# A minibinder against the helical face of MutT4

The target is the putative mutator protein MutT4 from Thermaceae, and the sequence used here may represent a single domain of it.

Target sequence: MRYSVGTHRRRPKRGIRRNAAPQSRRRVTSAGGVVLRERSGGRGLEVLLIAIKDGRVWSLPKGQVEPGERYPQTAVREVWEETGIRAKVLAPLGSIRYHFTVRDDGVQTTVTKEVHHFLMGYVAGLPRPQKEEVDGVDWVPVREALRRLAHQNERNAVLRALACWEALAPSGAKPK

The site is a largely helical surface running from Val142 to Ser171, bordered by a strand carrying Leu90, Ala91 and Pro92. It mixes nonpolar side chains, such as Leu146, Leu159 and Leu162, with charged ones, including Arg143, Arg155, Arg160 and Glu166. The binder is a 65-residue protein whose two helices and adjoining loops lie across this surface.

Starting binder sequence: EEEEFDINFDDLSDEQFEQIKKLLKEVFKKVKKKFIKNGKWVYDNPEFEKEFRKFEKIVMAFLKQ

The predicted pose of the binder on its target:
Amino acid sequence: MRYSVGTHRRRPKRGIRRNAAPQSRRRVTSAGGVVLRERSGGRGLEVLLIAIKDGRVWSLPKGQVEPGERYPQTAVREVWEETGIRAKVLAPLGSIRYHFTVRDDGVQTTVTKEVHHFLMGYVAGLPRPQKEEVDGVDWVPVREALRRLAHQNERNAVLRALACWEALAPSGAKPK
Amino acid sequence: EEEEFDINFDDLSDEQFEQIKKLLKEVFKKVKKKFIKNGKWVYDNPEFEKEFRKFEKIVMAFLKQ
Repeated sequence: MRYSVGTHRRRPKRGIRRNAAPQSRRRVTSAGGVVLRERSGGRGLEVLLIAIKDGRVWSLPKGQVEPGERYPQTAVREVWEETGIRAKVLAPLGSIRYHFTVRDDGVQTTVTKEVHHFLMGYVAGLPRPQKEEVDGVDWVPVREALRRLAHQNERNAVLRALACWEALAPSGAKPK
Repeated sequence: EEEEFDINFDDLSDEQFEQIKKLLKEVFKKVKKKFIKNGKWVYDNPEFEKEFRKFEKIVMAFLKQ
């Protein structure tokens, strides 16, 4: 990856103040997913969540797309890397896009983050944190996950996953 | 263009949650065949996104009663 103008804003123009921080733009594409499993005994669906920020924030597993990866490959890899869970992609759930601003070394950077979500089925493994920034990994009942997730876009991804799951699986027959 | 879709899940009854799931299932049926090409899922599909956004608006209207 080549940086050319980390401090150079490509717009103009107007509105620049004499002490305005230099501006730049970055685009980050990530993929991840809603990993579902059925609890034994008919206790309903669980979704795989990670805890971050010292355990204070619950989120879906996801990470940046690497060169040469397609988004489903990223989702499978990042779920495993963060959680120790092997999962397979069952359906696309769409993407979200959001922006945030960071200031670093006097440069104000607007980051556009795009996250592609997938419905994924549990294949194997036991949940455990596998990255430093991941403080916990749990299977969480779906209704509780919808309350616990910090971001509305991720709650929406779980709803999309439920729709796909209900349509894909007759009673008891989940993809392997 | 995407509007924020946020539901207060503490206030949903079991019946409301089941109705939301039924509505979600209907959206998936509408676009299911468009997600399969040569036997594989098409994960980058703008029509899929559009249909999910329509569904989200319907659910928000439903929950406002």

All structures and outcomes described here are computational predictions, not experimental measurements. Each design is compared with the working design, the best so far, which is initially the starting sequence. Substitutions are always in the binder.

## The N-terminal loop and the loop beside the target's strand

Glutamate in place of Asp6 leaves the ranking about the same. In the N-terminal loop, Asp6 rests against the target's Gln152 and forms a salt bridge with its Arg155. The longer glutamate keeps the Gln152 contact but loses the bridge, and the binder's Asp10 also parts from target Arg147. Neither charge pair appears essential, and Asp6 stays.

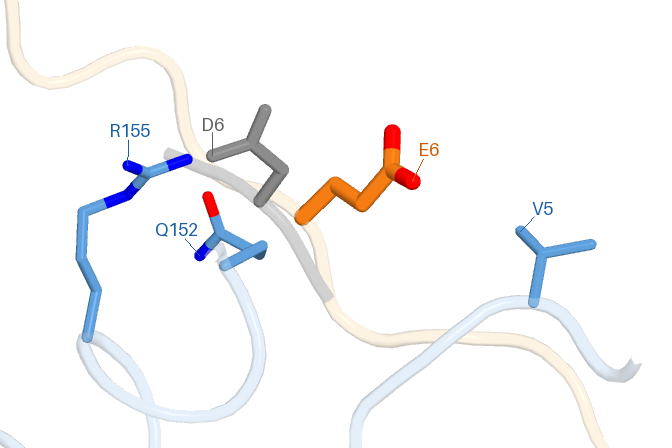
Glutamate in place of Asp6, with the old side chain gray, the new one orange, and the target's Val5, Gln152 and Arg155 blue. Only one of the repeated predictions is pictured each time, with dashes for its possible hydrogen bonds; only those that persist from model to model count as bonds in the text.

Lysine in place of Trp41 is predicted to be tolerated. This loop tryptophan hydrogen-bonds to the backbone of target Leu90 and lies against Ala91, Pro92 and Leu168. Lysine finds no lasting partner, and the binder's Lys25 loses touch with target Glu166. The contacts do not explain why so much can go at no evident cost. With nothing gained, Trp41 remains.

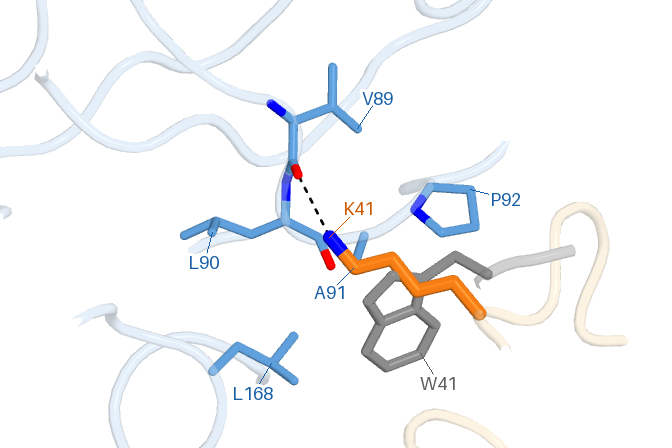
Lysine in place of Trp41, with target Val89, Leu90, Ala91, Pro92 and Leu168.

With histidine in place of Asp6, the design ranks level with the working design. Histidine only grazes target Gln152, and both the Arg155 bridge and the binder's Asp10 bridge to Arg147 disappear. As with glutamate, the result suggests that these pairings add little, perhaps because water competes well for surface charges. Histidine is not adopted.

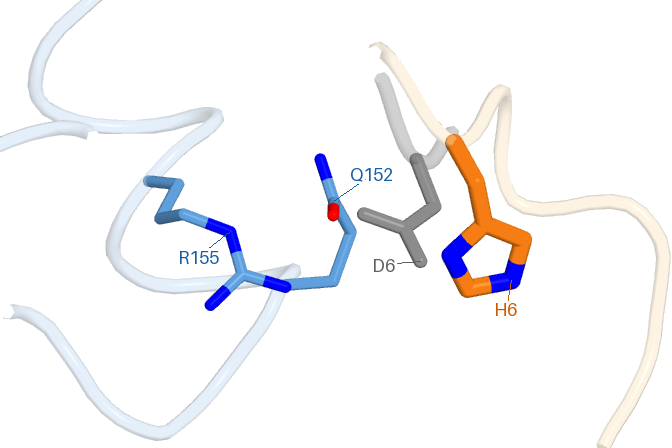
Histidine in place of Asp6, near target Gln152 and Arg155.

Serine in place of Glu4 makes no appreciable difference to the calculation. Neither side chain holds a consistent contact with the target, so there is little to gain or lose directly. The binder's Asp10 again lets go of target Arg147, and the working design is unchanged.

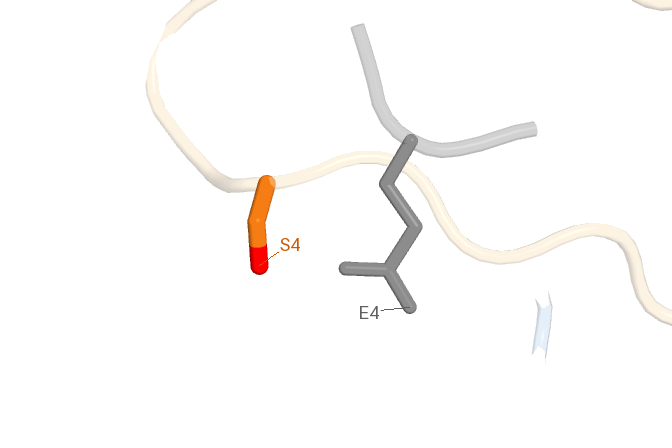
Serine in place of Glu4, with the old binder laid onto the new pose and no target residue close enough to draw.

Threonine in place of Ser13, together with lysine in place of Trp41, is also predicted to be neutral. Ser13, just before helix 1, only brushes target Arg143, whereas Thr13 makes a backbone hydrogen bond to it. Of the tryptophan's partners, Lys41 retains only Leu168. The binder's Asp10 and Leu24 lose target Arg147 and Leu159, respectively. Since Lys41 alone is neutral, threonine probably contributes little, and neither is kept.

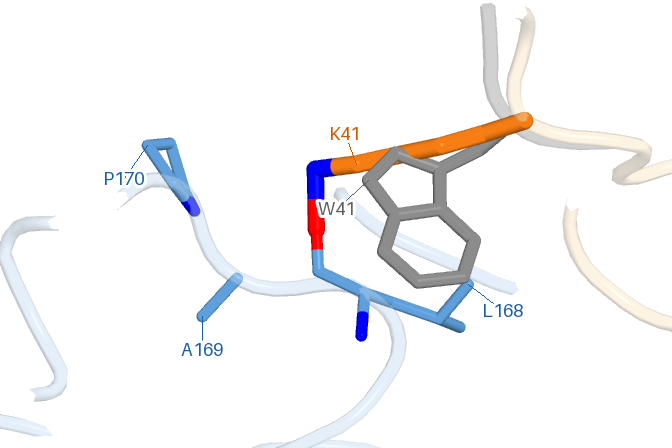
Lysine in place of Trp41, with the old binder laid onto the new pose, beside target Leu168, Ala169 and Pro170.

## Helix 1 and its neighboring loops

Tryptophan in place of Phe17 is predicted to strengthen binding. From helix 1, phenylalanine contacts the target's Arg143 and Leu146. The larger indole keeps both and extends to Val142 and Leu162. Covering more of this nonpolar patch plausibly outweighs the contact lost between binder Phe5 and target Asn156. Trp17 enters the working design.

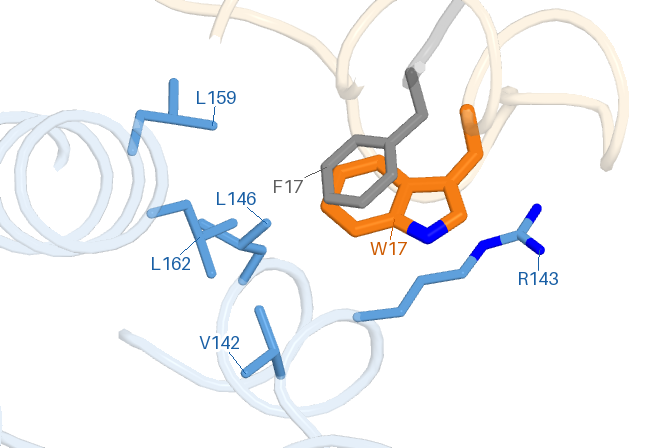
Tryptophan in place of Phe17, among target Val142, Arg143, Leu146, Leu159 and Leu162.

Glutamine in place of Leu12, combined with asparagine in place of Tyr43, ranks far lower. In the working design, the backbone of Leu12 hydrogen-bonds to target Arg143, and Tyr43 leans on target Pro92 and Phe118. The variant cannot be placed reliably on the target, so its contacts are unknown. Both substitutions exchange hydrophobic bulk for a polar amide, and either could be responsible. Both are discarded.

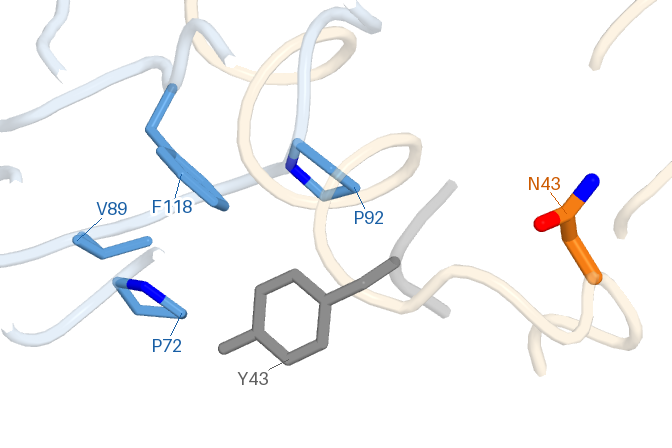
Asparagine in place of Tyr43, with the variant laid onto the earlier design's pose, near target Pro72, Val89, Pro92 and Phe118.

Methionine in place of Lys21 is favored by the calculation. The lysine, one helical turn beyond Trp17, makes only glancing contact with the target's Lys176, a like charge. Methionine instead settles against target Leu162. A flexible, uncharged side chain probably suits this nonpolar spot better, and Met21 is carried forward.

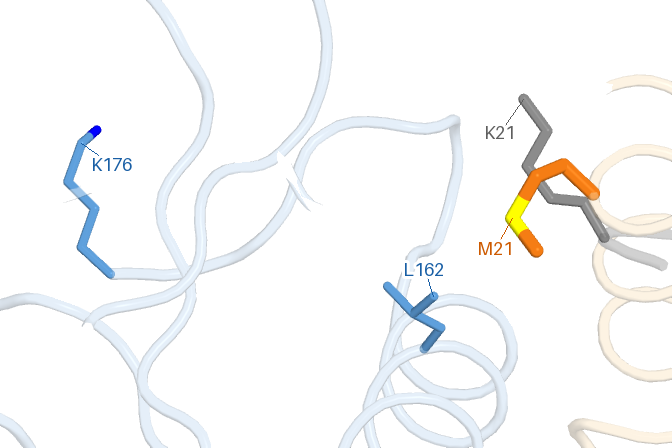
Methionine in place of Lys21, with target Leu162 and Lys176.

Glutamine in place of Trp17 and phenylalanine in place of Lys32 are together predicted to be severely damaging. Trp17 covers target Val142, Arg143 and Leu146, while Lys32, farther along helix 1, touches Ala167 and hydrogen-bonds to the backbone of Ala169. The variant yields no trustworthy binding arrangement. Glutamine lacks the indole's broad surface and phenylalanine lacks lysine's hydrogen-bonding tip, but the two effects cannot be separated. Neither is retained.

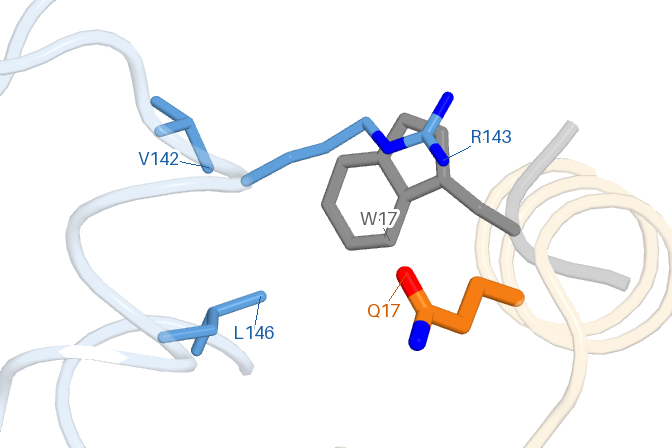
Glutamine in place of Trp17, facing target Val142, Arg143 and Leu146.

Phenylalanine in place of Leu12 ranks much worse. The backbone hydrogen bond to target Arg143 survives, but the binder moves on the target and its Phe9 loses contact with Arg147. Keeping that bond is evidently not enough. Leucine's shape may help seat the loop against the rest of the binder, and it stays.

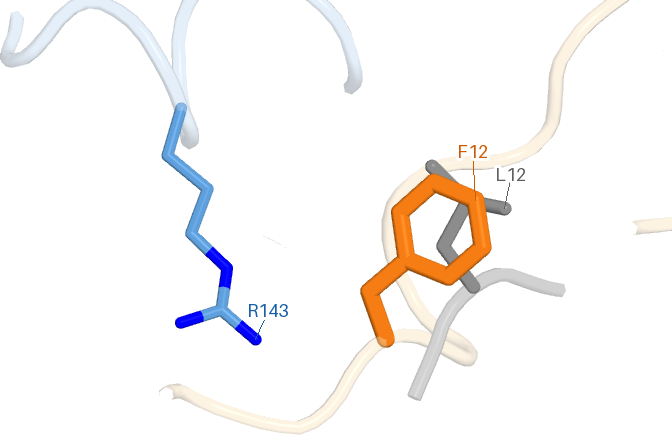
Phenylalanine in place of Leu12, beside target Arg143.

Histidine in place of Leu12 is predicted to weaken binding sharply. The model no longer settles on a dependable placement, so the fate of the bond to target Arg143 is unknown. Every replacement tried here, whether polar or aromatic, appears in a much poorer design, consistent with a need for leucine's branched aliphatic shape. Leu12 is kept.

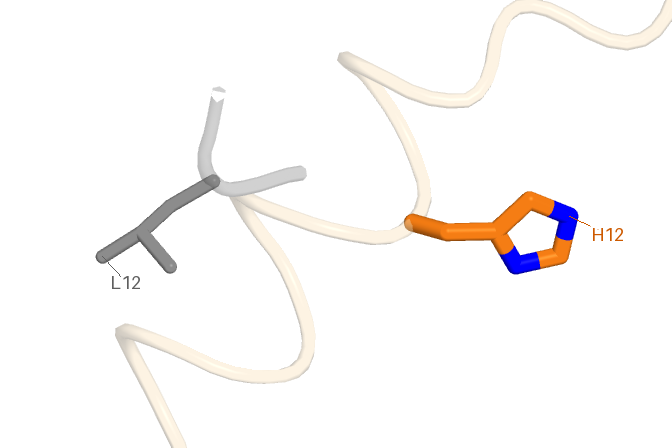
Histidine in place of Leu12, with the variant laid onto the earlier design's pose and no target residue near enough to draw.

The calculation strongly disfavors leucine in place of Asp14 paired with glutamate in place of Lys25. In helix 1, Asp14 forms a salt bridge with target Arg143, and Lys25 lies against target Glu166. The variant's position on the target is too uncertain to interpret. Leucine cannot form the bridge, and glutamate would bring a like charge near Glu166, so either or both may be at fault. The pair is dropped.

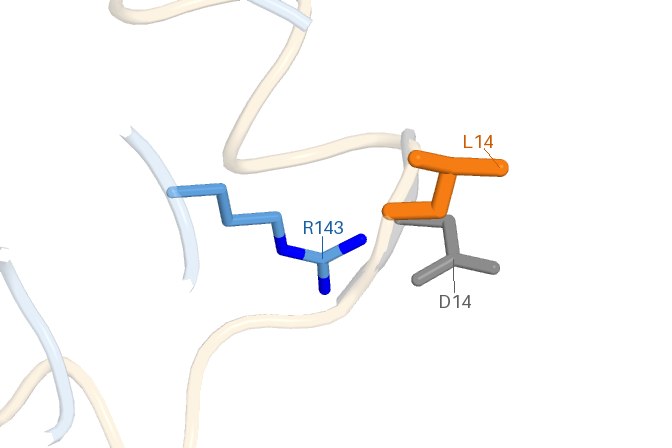
Leucine in place of Asp14, next to target Arg143.

## The surroundings of target Gln152 and Glu166

Alanine in place of Ile7 ranks far lower. This loop isoleucine scarcely reaches target Arg155, and alanine only skims Arg155 and Gln152, yet the whole binder repositions. Its Phe55 gains target Leu159, and its Glu56 gains Asn156 and a salt bridge with Arg160. Meanwhile its Phe9 leaves Leu159 and its Met21 leaves Leu162. Ile7 may support the binder's own structure, and it is retained.

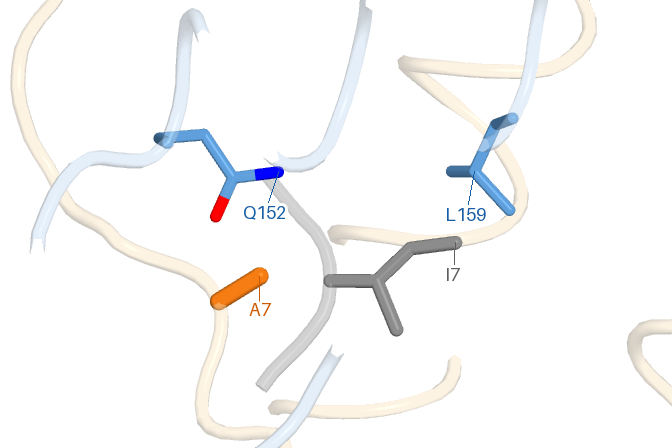
Alanine in place of Ile7, with target Gln152 and Leu159.

With valine in place of Phe5 and asparagine in place of Lys40, the design ranks higher. Position 5 makes the same backbone hydrogen bond to target Gln152 before and after, and loop position 40 has no persistent partner in either form. The binder's Phe9 even loses target Arg147 and Arg155. The contacts do not account for the gain, and neither substitution can be credited alone. Both join the working design.

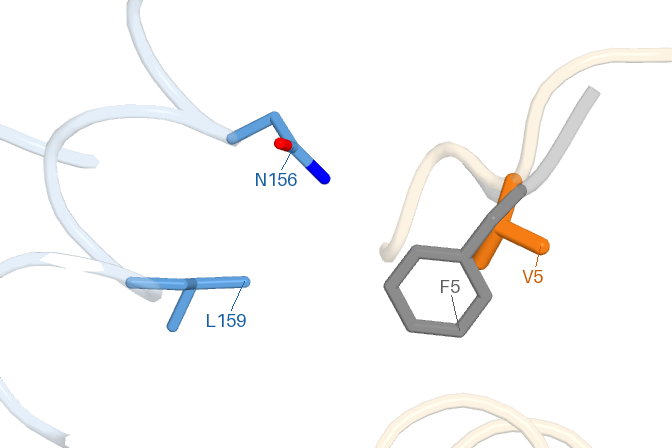
Valine in place of Phe5, near target Asn156 and Leu159.

Methionine in place of Lys29 is predicted to weaken binding. From helix 1, Lys29 lies against the target's Glu166, which methionine hardly reaches. The likely cost is the loss of a positive side chain beside an acidic one. The exchange favored at position 21, opposite a leucine, does not transfer to this charged setting, and Lys29 stays.

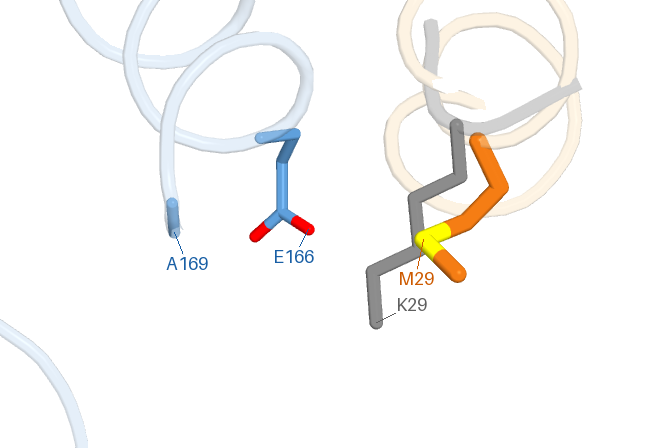
Methionine in place of Lys29, with target Glu166 and Ala169.

## What the target asks of a binder

The best design carries Val5, Trp17, Met21 and Asn40. It ranks far higher than the starting design, and its interface is predicted with confidence.

Final binder sequence: EEEEVDINFDDLSDEQWEQIMKLLKEVFKKVKKKFIKNGNWVYDNPEFEKEFRKFEKIVMAFLKQ

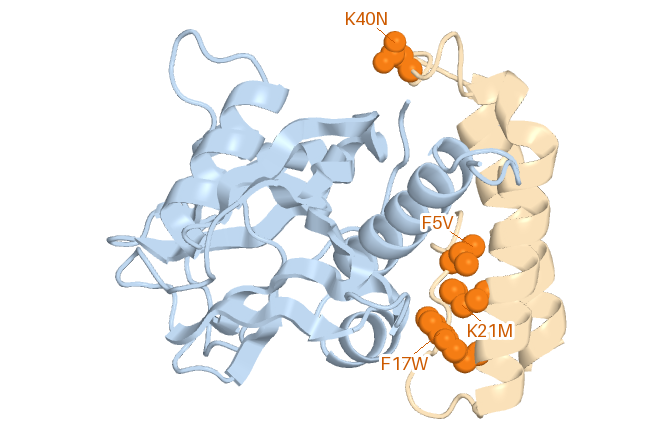
The final complex, with the target pale blue, the binder pale orange, and side chains that differ from the start as orange spheres.

The predictions favor nonpolar coverage from helix 1: a large aromatic at binder position 17 over target Val142, Arg143 and Leu146, and methionine at 21 against Leu162. The binder's Phe9, Leu24, Phe28, Phe48 and Phe52 extend this surface in the model, though none is tested by substitution.

Around that patch, the predictions favor keeping the binder's Lys29 beside target Glu166. Its Asp14, Lys25, Lys32 and Tyr43 are prudent to retain, and Val5 and Asn40 are favored together, but the evidence for these comes only from paired substitutions. Binder positions 4, 6, 13 and 41 accept the replacements tried without predicted benefit.

The changes to avoid, by these calculations, are removing the charge at position 29, shrinking Ile7 to alanine, and putting an aromatic or polar residue in place of Leu12. Ile7 and Leu12 offer the target little side-chain contact, yet the predicted interface depends heavily on both.